# Side-chain swaps in a nanobody against a putative bacterial endonuclease

The target is a putative endonuclease from bacteria.

Target sequence: MNFRCKIGEIDIIGKDKDTLVFYEVKYRSSDYMGSPKEAINTHKIHKICRVSDFYRLINKIDENTKIRFDVISIKGEEIEWIKNAFEYI

Starting nanobody sequence: EVQLQASGGGFVQPGGSLRLSCAASGATFGVNIMGWFRQAPGKEREFVSAIFSGITLSHYYADSVKGRFTISRDNSKNTVYLQMNSLRAEDTATYYCAWAELPDYIRAYQYWGQGTQVTVSS

None of these binders has been made or assayed; every structure and binding effect is a computed prediction.

## Design 1: I33V and D104V

In silico, the I33V and D104V variant's affinity declines relative to the starting nanobody, which serves as the reference. Before the swaps, binder Ile33 in CDR1 rests against target Ile79, and binder Asp104 in CDR3 forms a salt bridge with target Lys83. Valine shortens the former and strips the charge from the latter. Either could matter, but the variant cannot be placed reliably on the target, and both swaps are dropped.

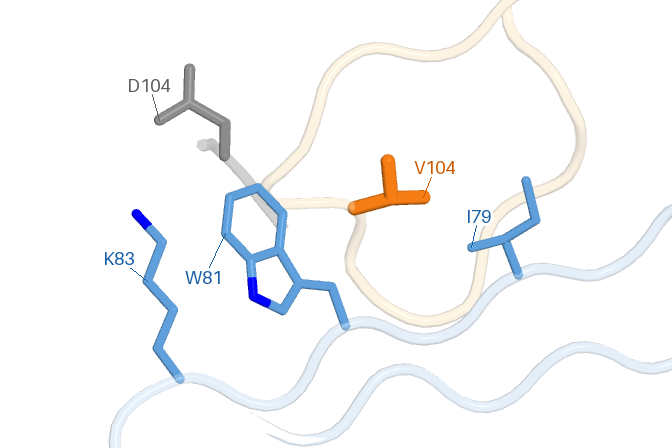
D104V laid onto the reference pose near target Ile79, Trp81 and Lys83, with the old side chain gray, the new one orange and target residues blue. Here and below, any dashes link polar atoms that lie close in one sampled model; a bond that most other predictions lack is treated as absent in the text.

## Design 2: G30S and L57E

The predicted effect of G30S and L57E on binding is favorable. Binder Gly30 only grazes target Lys15, and serine finds no lasting partner. Binder residue 57 in CDR2 hydrogen-bonds to target Met1 and Asn2 backbone to backbone, which glutamate does as leucine did. Nearby, binder Ser58 trades its hydrogen bond to target Asn2 for packing against Ile12, while binder Asp104 loses its salt bridge. These shifts do not clearly explain the gain. The design becomes the reference.

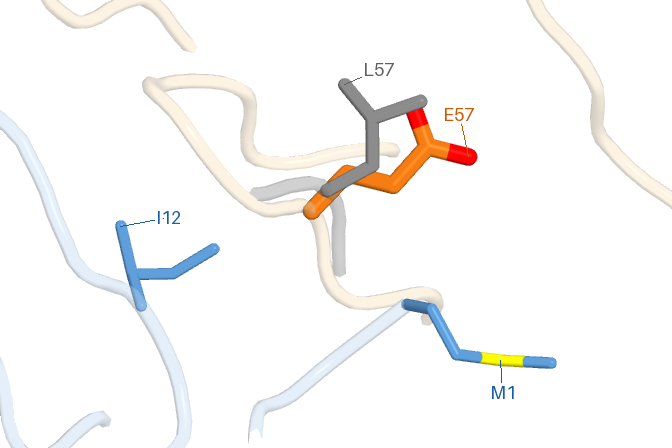
L57E beside target Met1 and Ile12.

## Design 3: L102V

L102V in the binder is expected to leave affinity about intact. Leucine at this CDR3 position touches target Ile72 and Trp81, whereas the shorter valine reaches only Trp81. Binder Phe52 picks up target Tyr23, and the salt bridge to target Lys83 returns, so the lost contact appears dispensable or compensated. The reference keeps leucine.

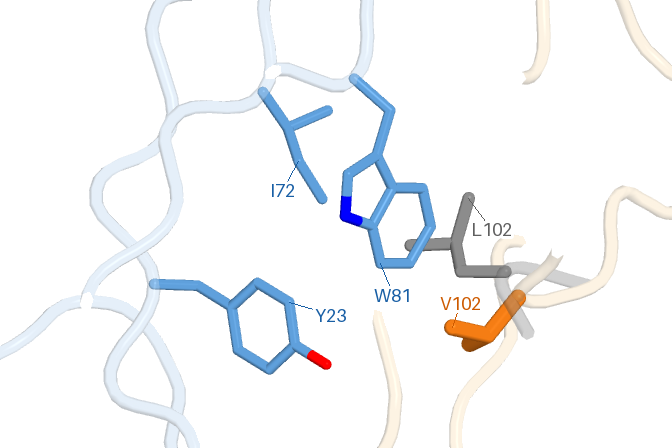
L102V with target Tyr23, Ile72 and Trp81.

## Design 4: L102V and Y109R

With L102V and Y109R, modelled target engagement is sharply reduced. No trustworthy pose emerges, but L102V alone is neutral, which points to Y109R. Binder Tyr109 lies against target Glu77 and Ile79. Although arginine could in principle pair with the glutamate, its flexible, charged chain is probably a poor substitute for a flat ring. Neither swap is kept.

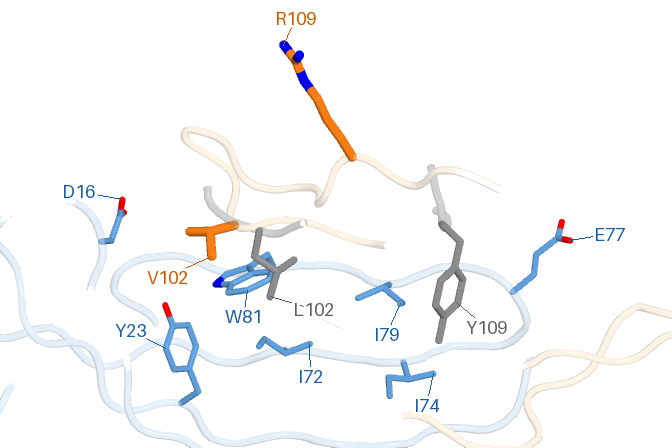
L102V and Y109R among target Ile72, Glu77, Ile79 and Trp81.

## Design 5: S58W and A108L

The computed outcome for S58W and A108L, compared with the reference, is a large loss. Binder Ser58 hydrogen-bonds to the backbone of target Asp11 and touches Ile12, while binder Ala108 skims target Glu77, Glu78 and Ile79. Both swaps add bulk close to the target, and one removes a bonding hydroxyl. Crowding is plausible, though the variant's placement is too uncertain to tell. The reference stands.

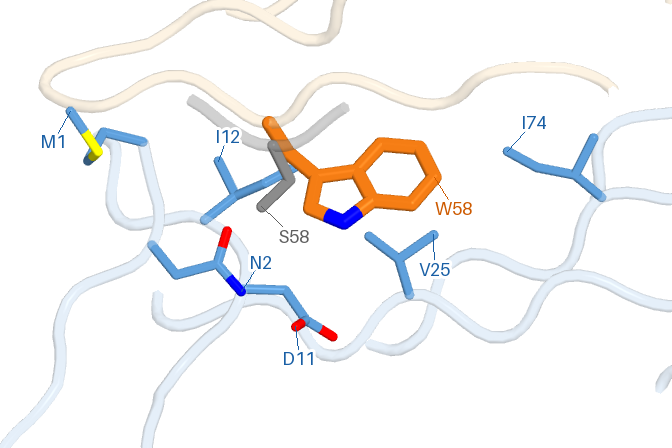
S58W near target Asn2, Asp11 and Ile12.

## Design 6: T56I

The T56I variant is predicted to bind less strongly. Binder Thr56 in CDR2 pairs backbone to backbone with target Ile13, packs against it, and adds a side-chain hydrogen bond to its main chain. Isoleucine keeps the branched shape but lacks the hydroxyl. That missing bond is the likely cost, although no dependable structure confirms it. Threonine stays.

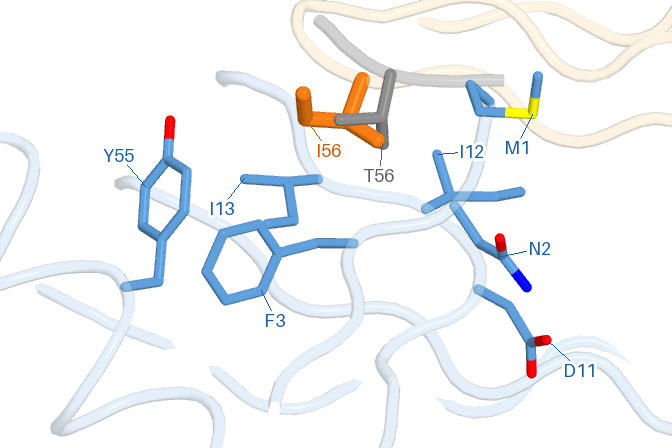
T56I with target Met1, Phe3 and Ile13.

## Design 7: L102P and A108S

In silico, affinity improves over the reference with L102P and A108S. Binder Pro102 keeps target Trp81 and gives up Ile72, while binder Ser108 remains at the fringe of target Glu77 and Ile79. New packing appears elsewhere: binder Val31, Phe47 and Phe52 meet target Trp81, Gly76 and Tyr23, respectively. The altered CDR3 may let the whole face seat better, but neither swap can be credited alone. Both are carried forward.

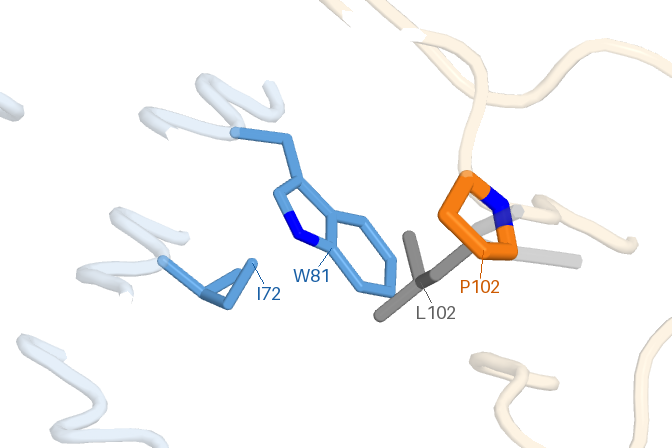
L102P beside target Ile72 and Trp81.

## Design 8: I106G and S108I

The modelled effect of I106G and S108I on binding is strongly detrimental. In the reference, binder Ile106 covers target Ile79 and Trp81, and binder Ser108 makes only glancing contact. The pair removes a hydrophobic side chain at one site and inserts one where there may be little room. Without a credible pose, the two effects cannot be separated. The design is set aside.

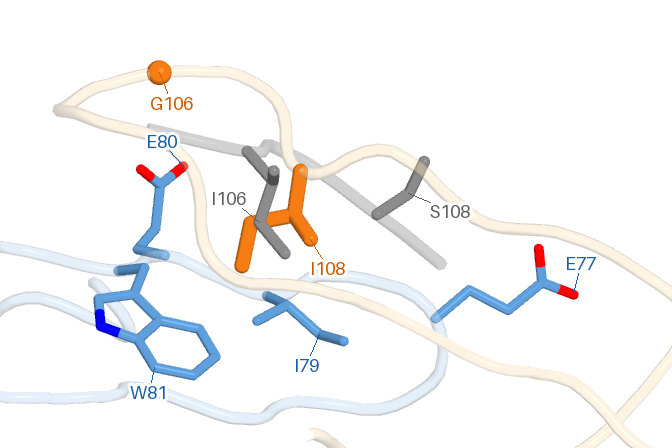
S108I and I106G laid onto the reference pose near target Glu77, Ile79 and Trp81.

## Design 9: P102I and Y109H

P102I and Y109H are expected to lower affinity greatly. Binder Pro102 normally meets target Trp81, and binder Tyr109 meets target Glu77 and Ile79; the variant's own contacts are unresolved. Since position 102 accepts leucine, valine and proline, suspicion falls on the smaller, more polar ring of histidine. The reference is unchanged.

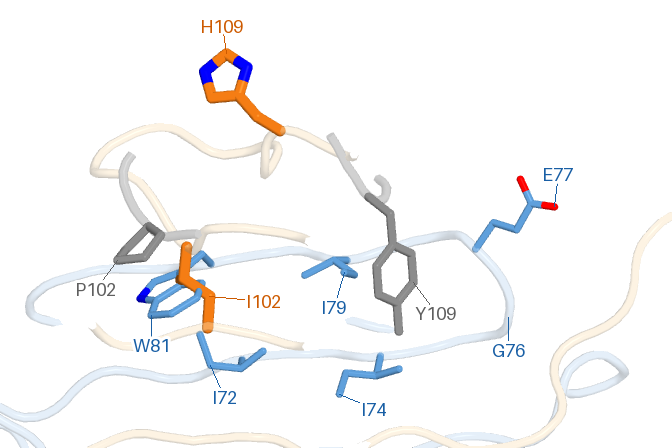
Y109H and P102I overlaid on the reference pose with target Glu77, Ile79 and Trp81.

## Design 10: V31W and Y105L

With V31W and Y105L, predicted engagement falls far below the reference. Binder Val31 in CDR1 nestles among target Gly14, Tyr23 and Trp81. Tryptophan keeps the first two but loses Trp81, and leucine at binder position 105 gives up tyrosine's faint contact with target Glu80 and Trp81. Binder Phe52 also leaves target Trp81, and binder Tyr61 loses its backbone hydrogen bond to target Tyr27. An oversized residue 31 may be displacing its neighbors. Both swaps are discarded.

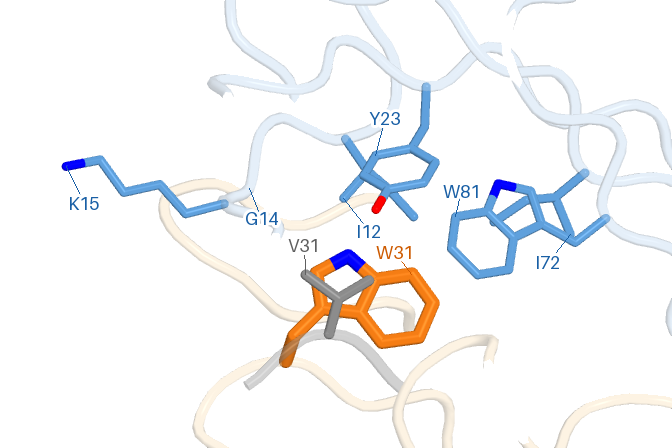
V31W among target Gly14, Tyr23 and Trp81.

## Design 11: G54P and D104S

The computed binding outcome for G54P and D104S is a heavy loss. Binder Gly54 brushes target Ile12 and Ile13, just ahead of the CDR2 segment that pairs with the target backbone. Proline could distort that approach, while serine removes the salt bridge that binder Asp104 makes to target Lys83 in this reference. No reliable complex is available to distinguish these causes, and the pair is dropped.

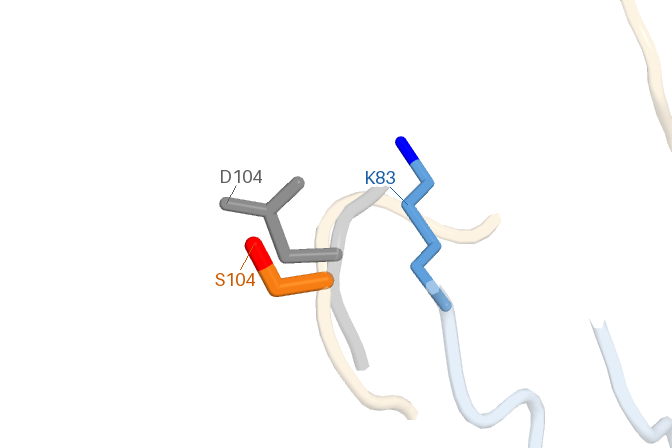
D104S near target Lys83.

## Design 12: F52Y and Y105L

The variant with F52Y and Y105L is predicted to bind far less strongly. Binder Phe52 in CDR2 occupies a hydrophobic patch formed by target Ile12, Tyr23, Val25, Ile72 and Trp81, where burying an unpaired hydroxyl could be costly. However, the new pose is uncertain, and Y105L also appears in the unfavorable Design 10, so it may contribute. Neither swap is retained.

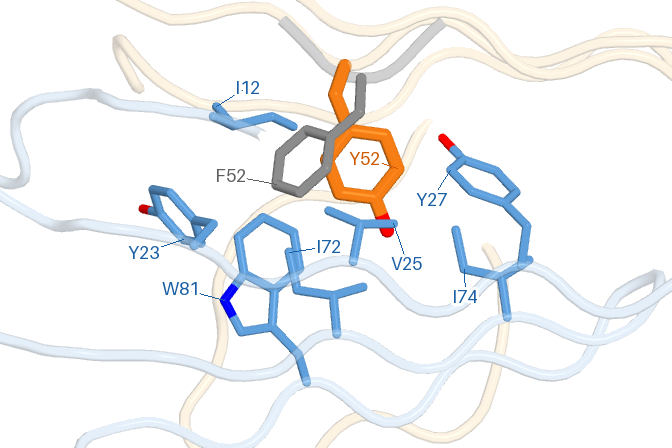
F52Y with target Ile12, Tyr23, Val25, Ile72 and Trp81.

## Design 13: Y105R and Y109N

In silico, affinity declines steeply with Y105R and Y109N. Binder Arg105 has no stable partner, and Asn109 abandons target Glu77 and Ile79 for a slight touch on Trp81. Binder Phe37 and Ala100 now meet target Ile79, and binder Phe47 moves from target Gly76 to Ile74. The hydrogen bond to target Tyr27 and the salt bridge to Lys83 disappear. This rearrangement suggests that one or both tyrosines help hold the nanobody in register. The reference keeps them.

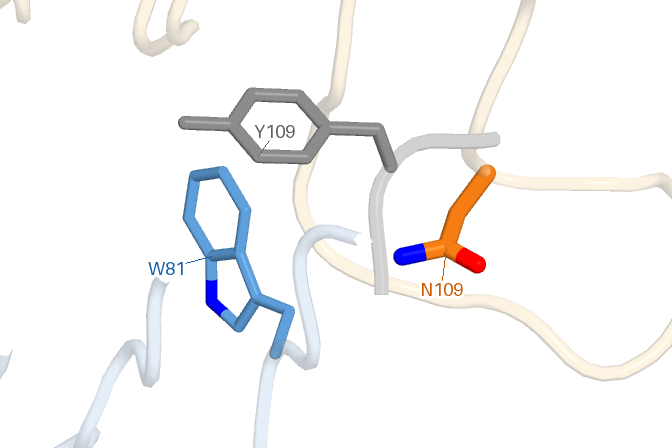
Y109N near target Trp81, with the old binder laid onto the new pose.

## Design 14: F52I

The predicted effect of F52I on binding is favorable. Isoleucine preserves the contacts with target Ile12, Val25 and Ile72, releases Tyr23 and Trp81, and adds Ile74. Its partners are now all aliphatic, suggesting that a compact, branched side chain fits this part of the target's sheet better than a broad ring. Made alone, the swap accounts for the gain, and it enters the reference.

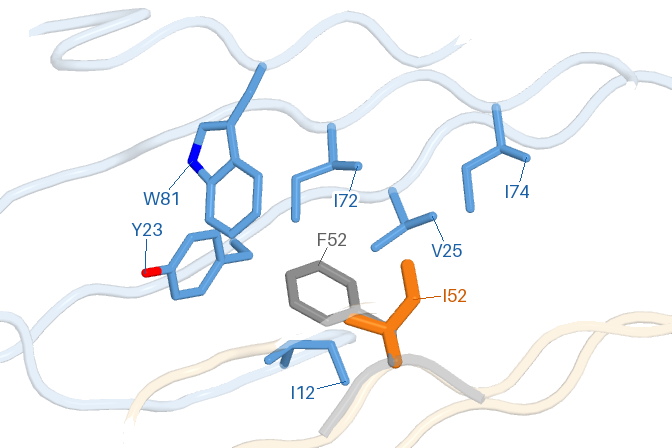
F52I among target Ile12, Val25, Ile72 and Ile74.

## Design 15: G54M and E101F

G54M and E101F are expected to lower affinity substantially. Where glycine only skirts target Ile13, binder Met54 reaches target Ile12, Gly14 and Tyr23. Binder Phe101 loses glutamate's marginal contact with target Trp81. Meanwhile, binder Val31, Ile33 and Ile52 part from target Tyr23, Trp81 and Ile72, respectively. Methionine seems to gain its contacts at the expense of established packing, although E101F may share the cost. The reference stands.

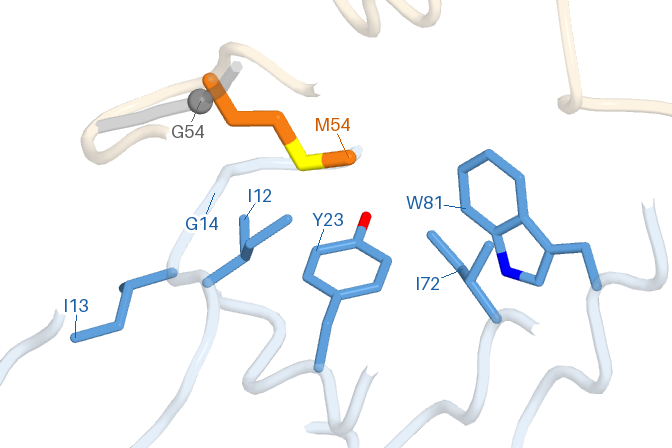
G54M beside target Ile12, Gly14 and Tyr23.

## Design 16: P102G and I106G

With P102G and I106G, modelled engagement improves relative to the reference. Binder Pro102 packs against target Trp81 and binder Ile106 against target Ile79 and Trp81, but the glycines scarcely reach that surface. The only added contact is between binder Pro103 and target Lys83, which hardly explains the result; a more flexible CDR3 may settle with less strain. Both swaps join the reference. In hindsight, S108I is the likelier liability in Design 8.

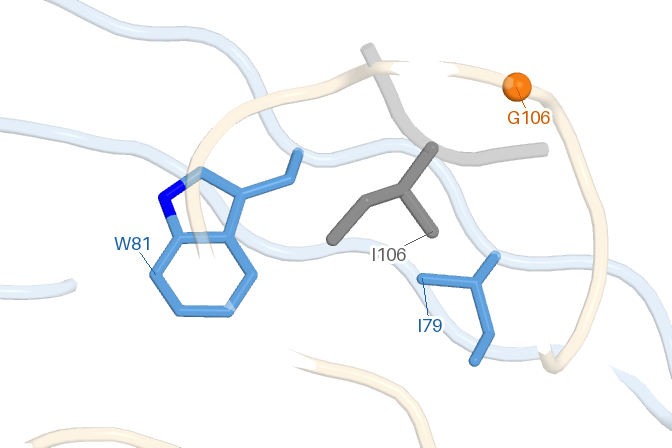
I106G near target Ile79 and Trp81.

## Design 17: S58K and D104S

The computed binding outcome for S58K and D104S is a wash. Binder Lys58 replaces serine's hydrogen bonds to target Asn2 and the Asp11 backbone with packing and a salt bridge to Asp11, while still touching Ile12. This looks like an even exchange of polar interactions. Binder residue 104 has no persistent contact here as either aspartate or serine. The reference is retained.

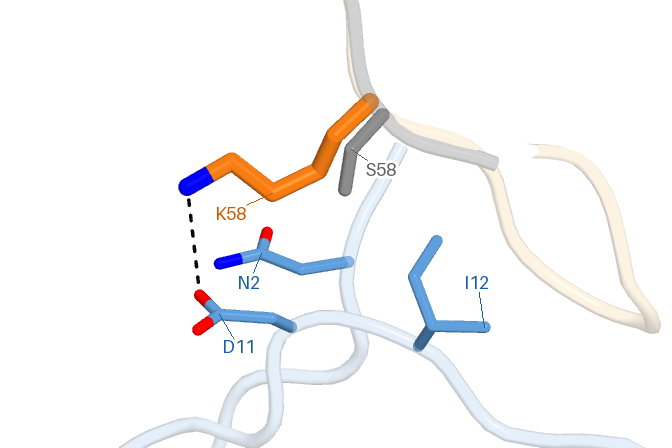
S58K with target Asn2, Asp11 and Ile12.

## Design 18: V31F and A50G

The variant with V31F and A50G is expected to bind much less strongly. Binder Phe31 keeps target Tyr23 and Trp81 but leaves Gly14 for Ile12 and Ile72. Binder Ile52 loses target Ile72, and binder Phe29 loses target Asp16 and Trp81. As with tryptophan, a large residue 31 appears to disturb its neighbors. Binder position 50 makes no steady contact in either form, though glycine could loosen CDR2. Neither swap is adopted.

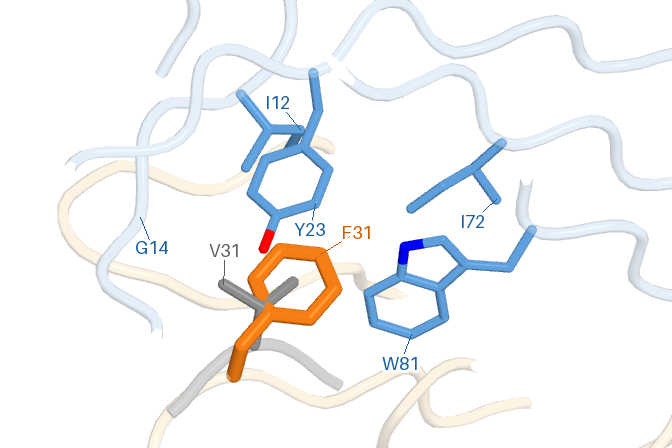
V31F among target Ile12, Tyr23, Ile72 and Trp81.

## The final design and what the target asks of a binder

Design 16 is the best overall, with far better predicted binding than the start and a confidently modelled interface. It carries G30S, F52I, L57E, L102G, I106G and A108S.

Final sequence: EVQLQASGGGFVQPGGSLRLSCAASGATFSVNIMGWFRQAPGKEREFVSAIISGITESHYYADSVKGRFTISRDNSKNTVYLQMNSLRAEDTATYYCAWAEGPDYGRSYQYWGQGTQVTVSS

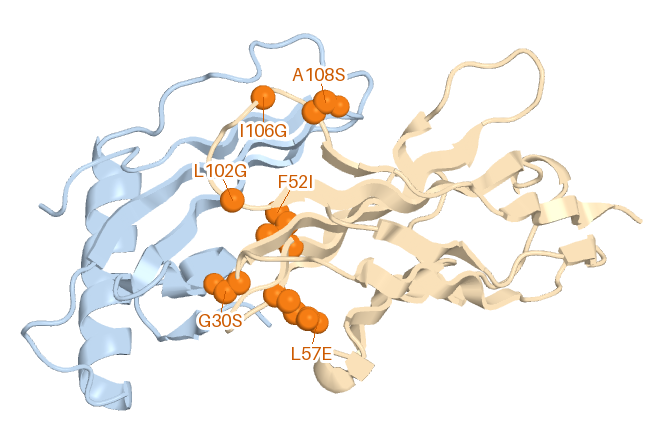
The whole final complex, with the target pale blue, the binder pale orange and side chains that differ from the start as orange spheres.

The predictions favor compact hydrophobic side chains against the target's strands. Binder Ile52 suits the aliphatic patch of target Ile12, Val25, Ile72 and Ile74. Binder Val31 fits among target Gly14, Tyr23 and Trp81, and binder Ile33 covers target Ile79 and Trp81.

At one side of this core, binder residues 55 to 57 pair with the backbone of target Ile13 and Met1, and threonine is preferred to isoleucine at 56, probably for its hydroxyl. Binder position 58 accepts serine or lysine as a polar partner for target Asp11. At the other side, binder Tyr109 lies on target Glu77 and Ile79, while binder Arg107 and Ser108 hydrogen-bond to the backbone there. The binder's framework also gathers around target Glu77, with packing from Phe37 and Trp112 and a salt bridge from Arg45. Binder positions 102 and 106 need no side chain when changed together, and the charge at 104 appears optional in the final setting.

The predictions disfavor designs with aromatic residues at binder position 31, bulky aliphatic residues at 108, tyrosine at 52, or replacements for Gly54, Tyr105 or Tyr109, although these cautions rest on paired swaps. Overall, they favor preserving the backbone pairing and the shared hydrophobic fit over enlarging any one side chain to reach more of the target.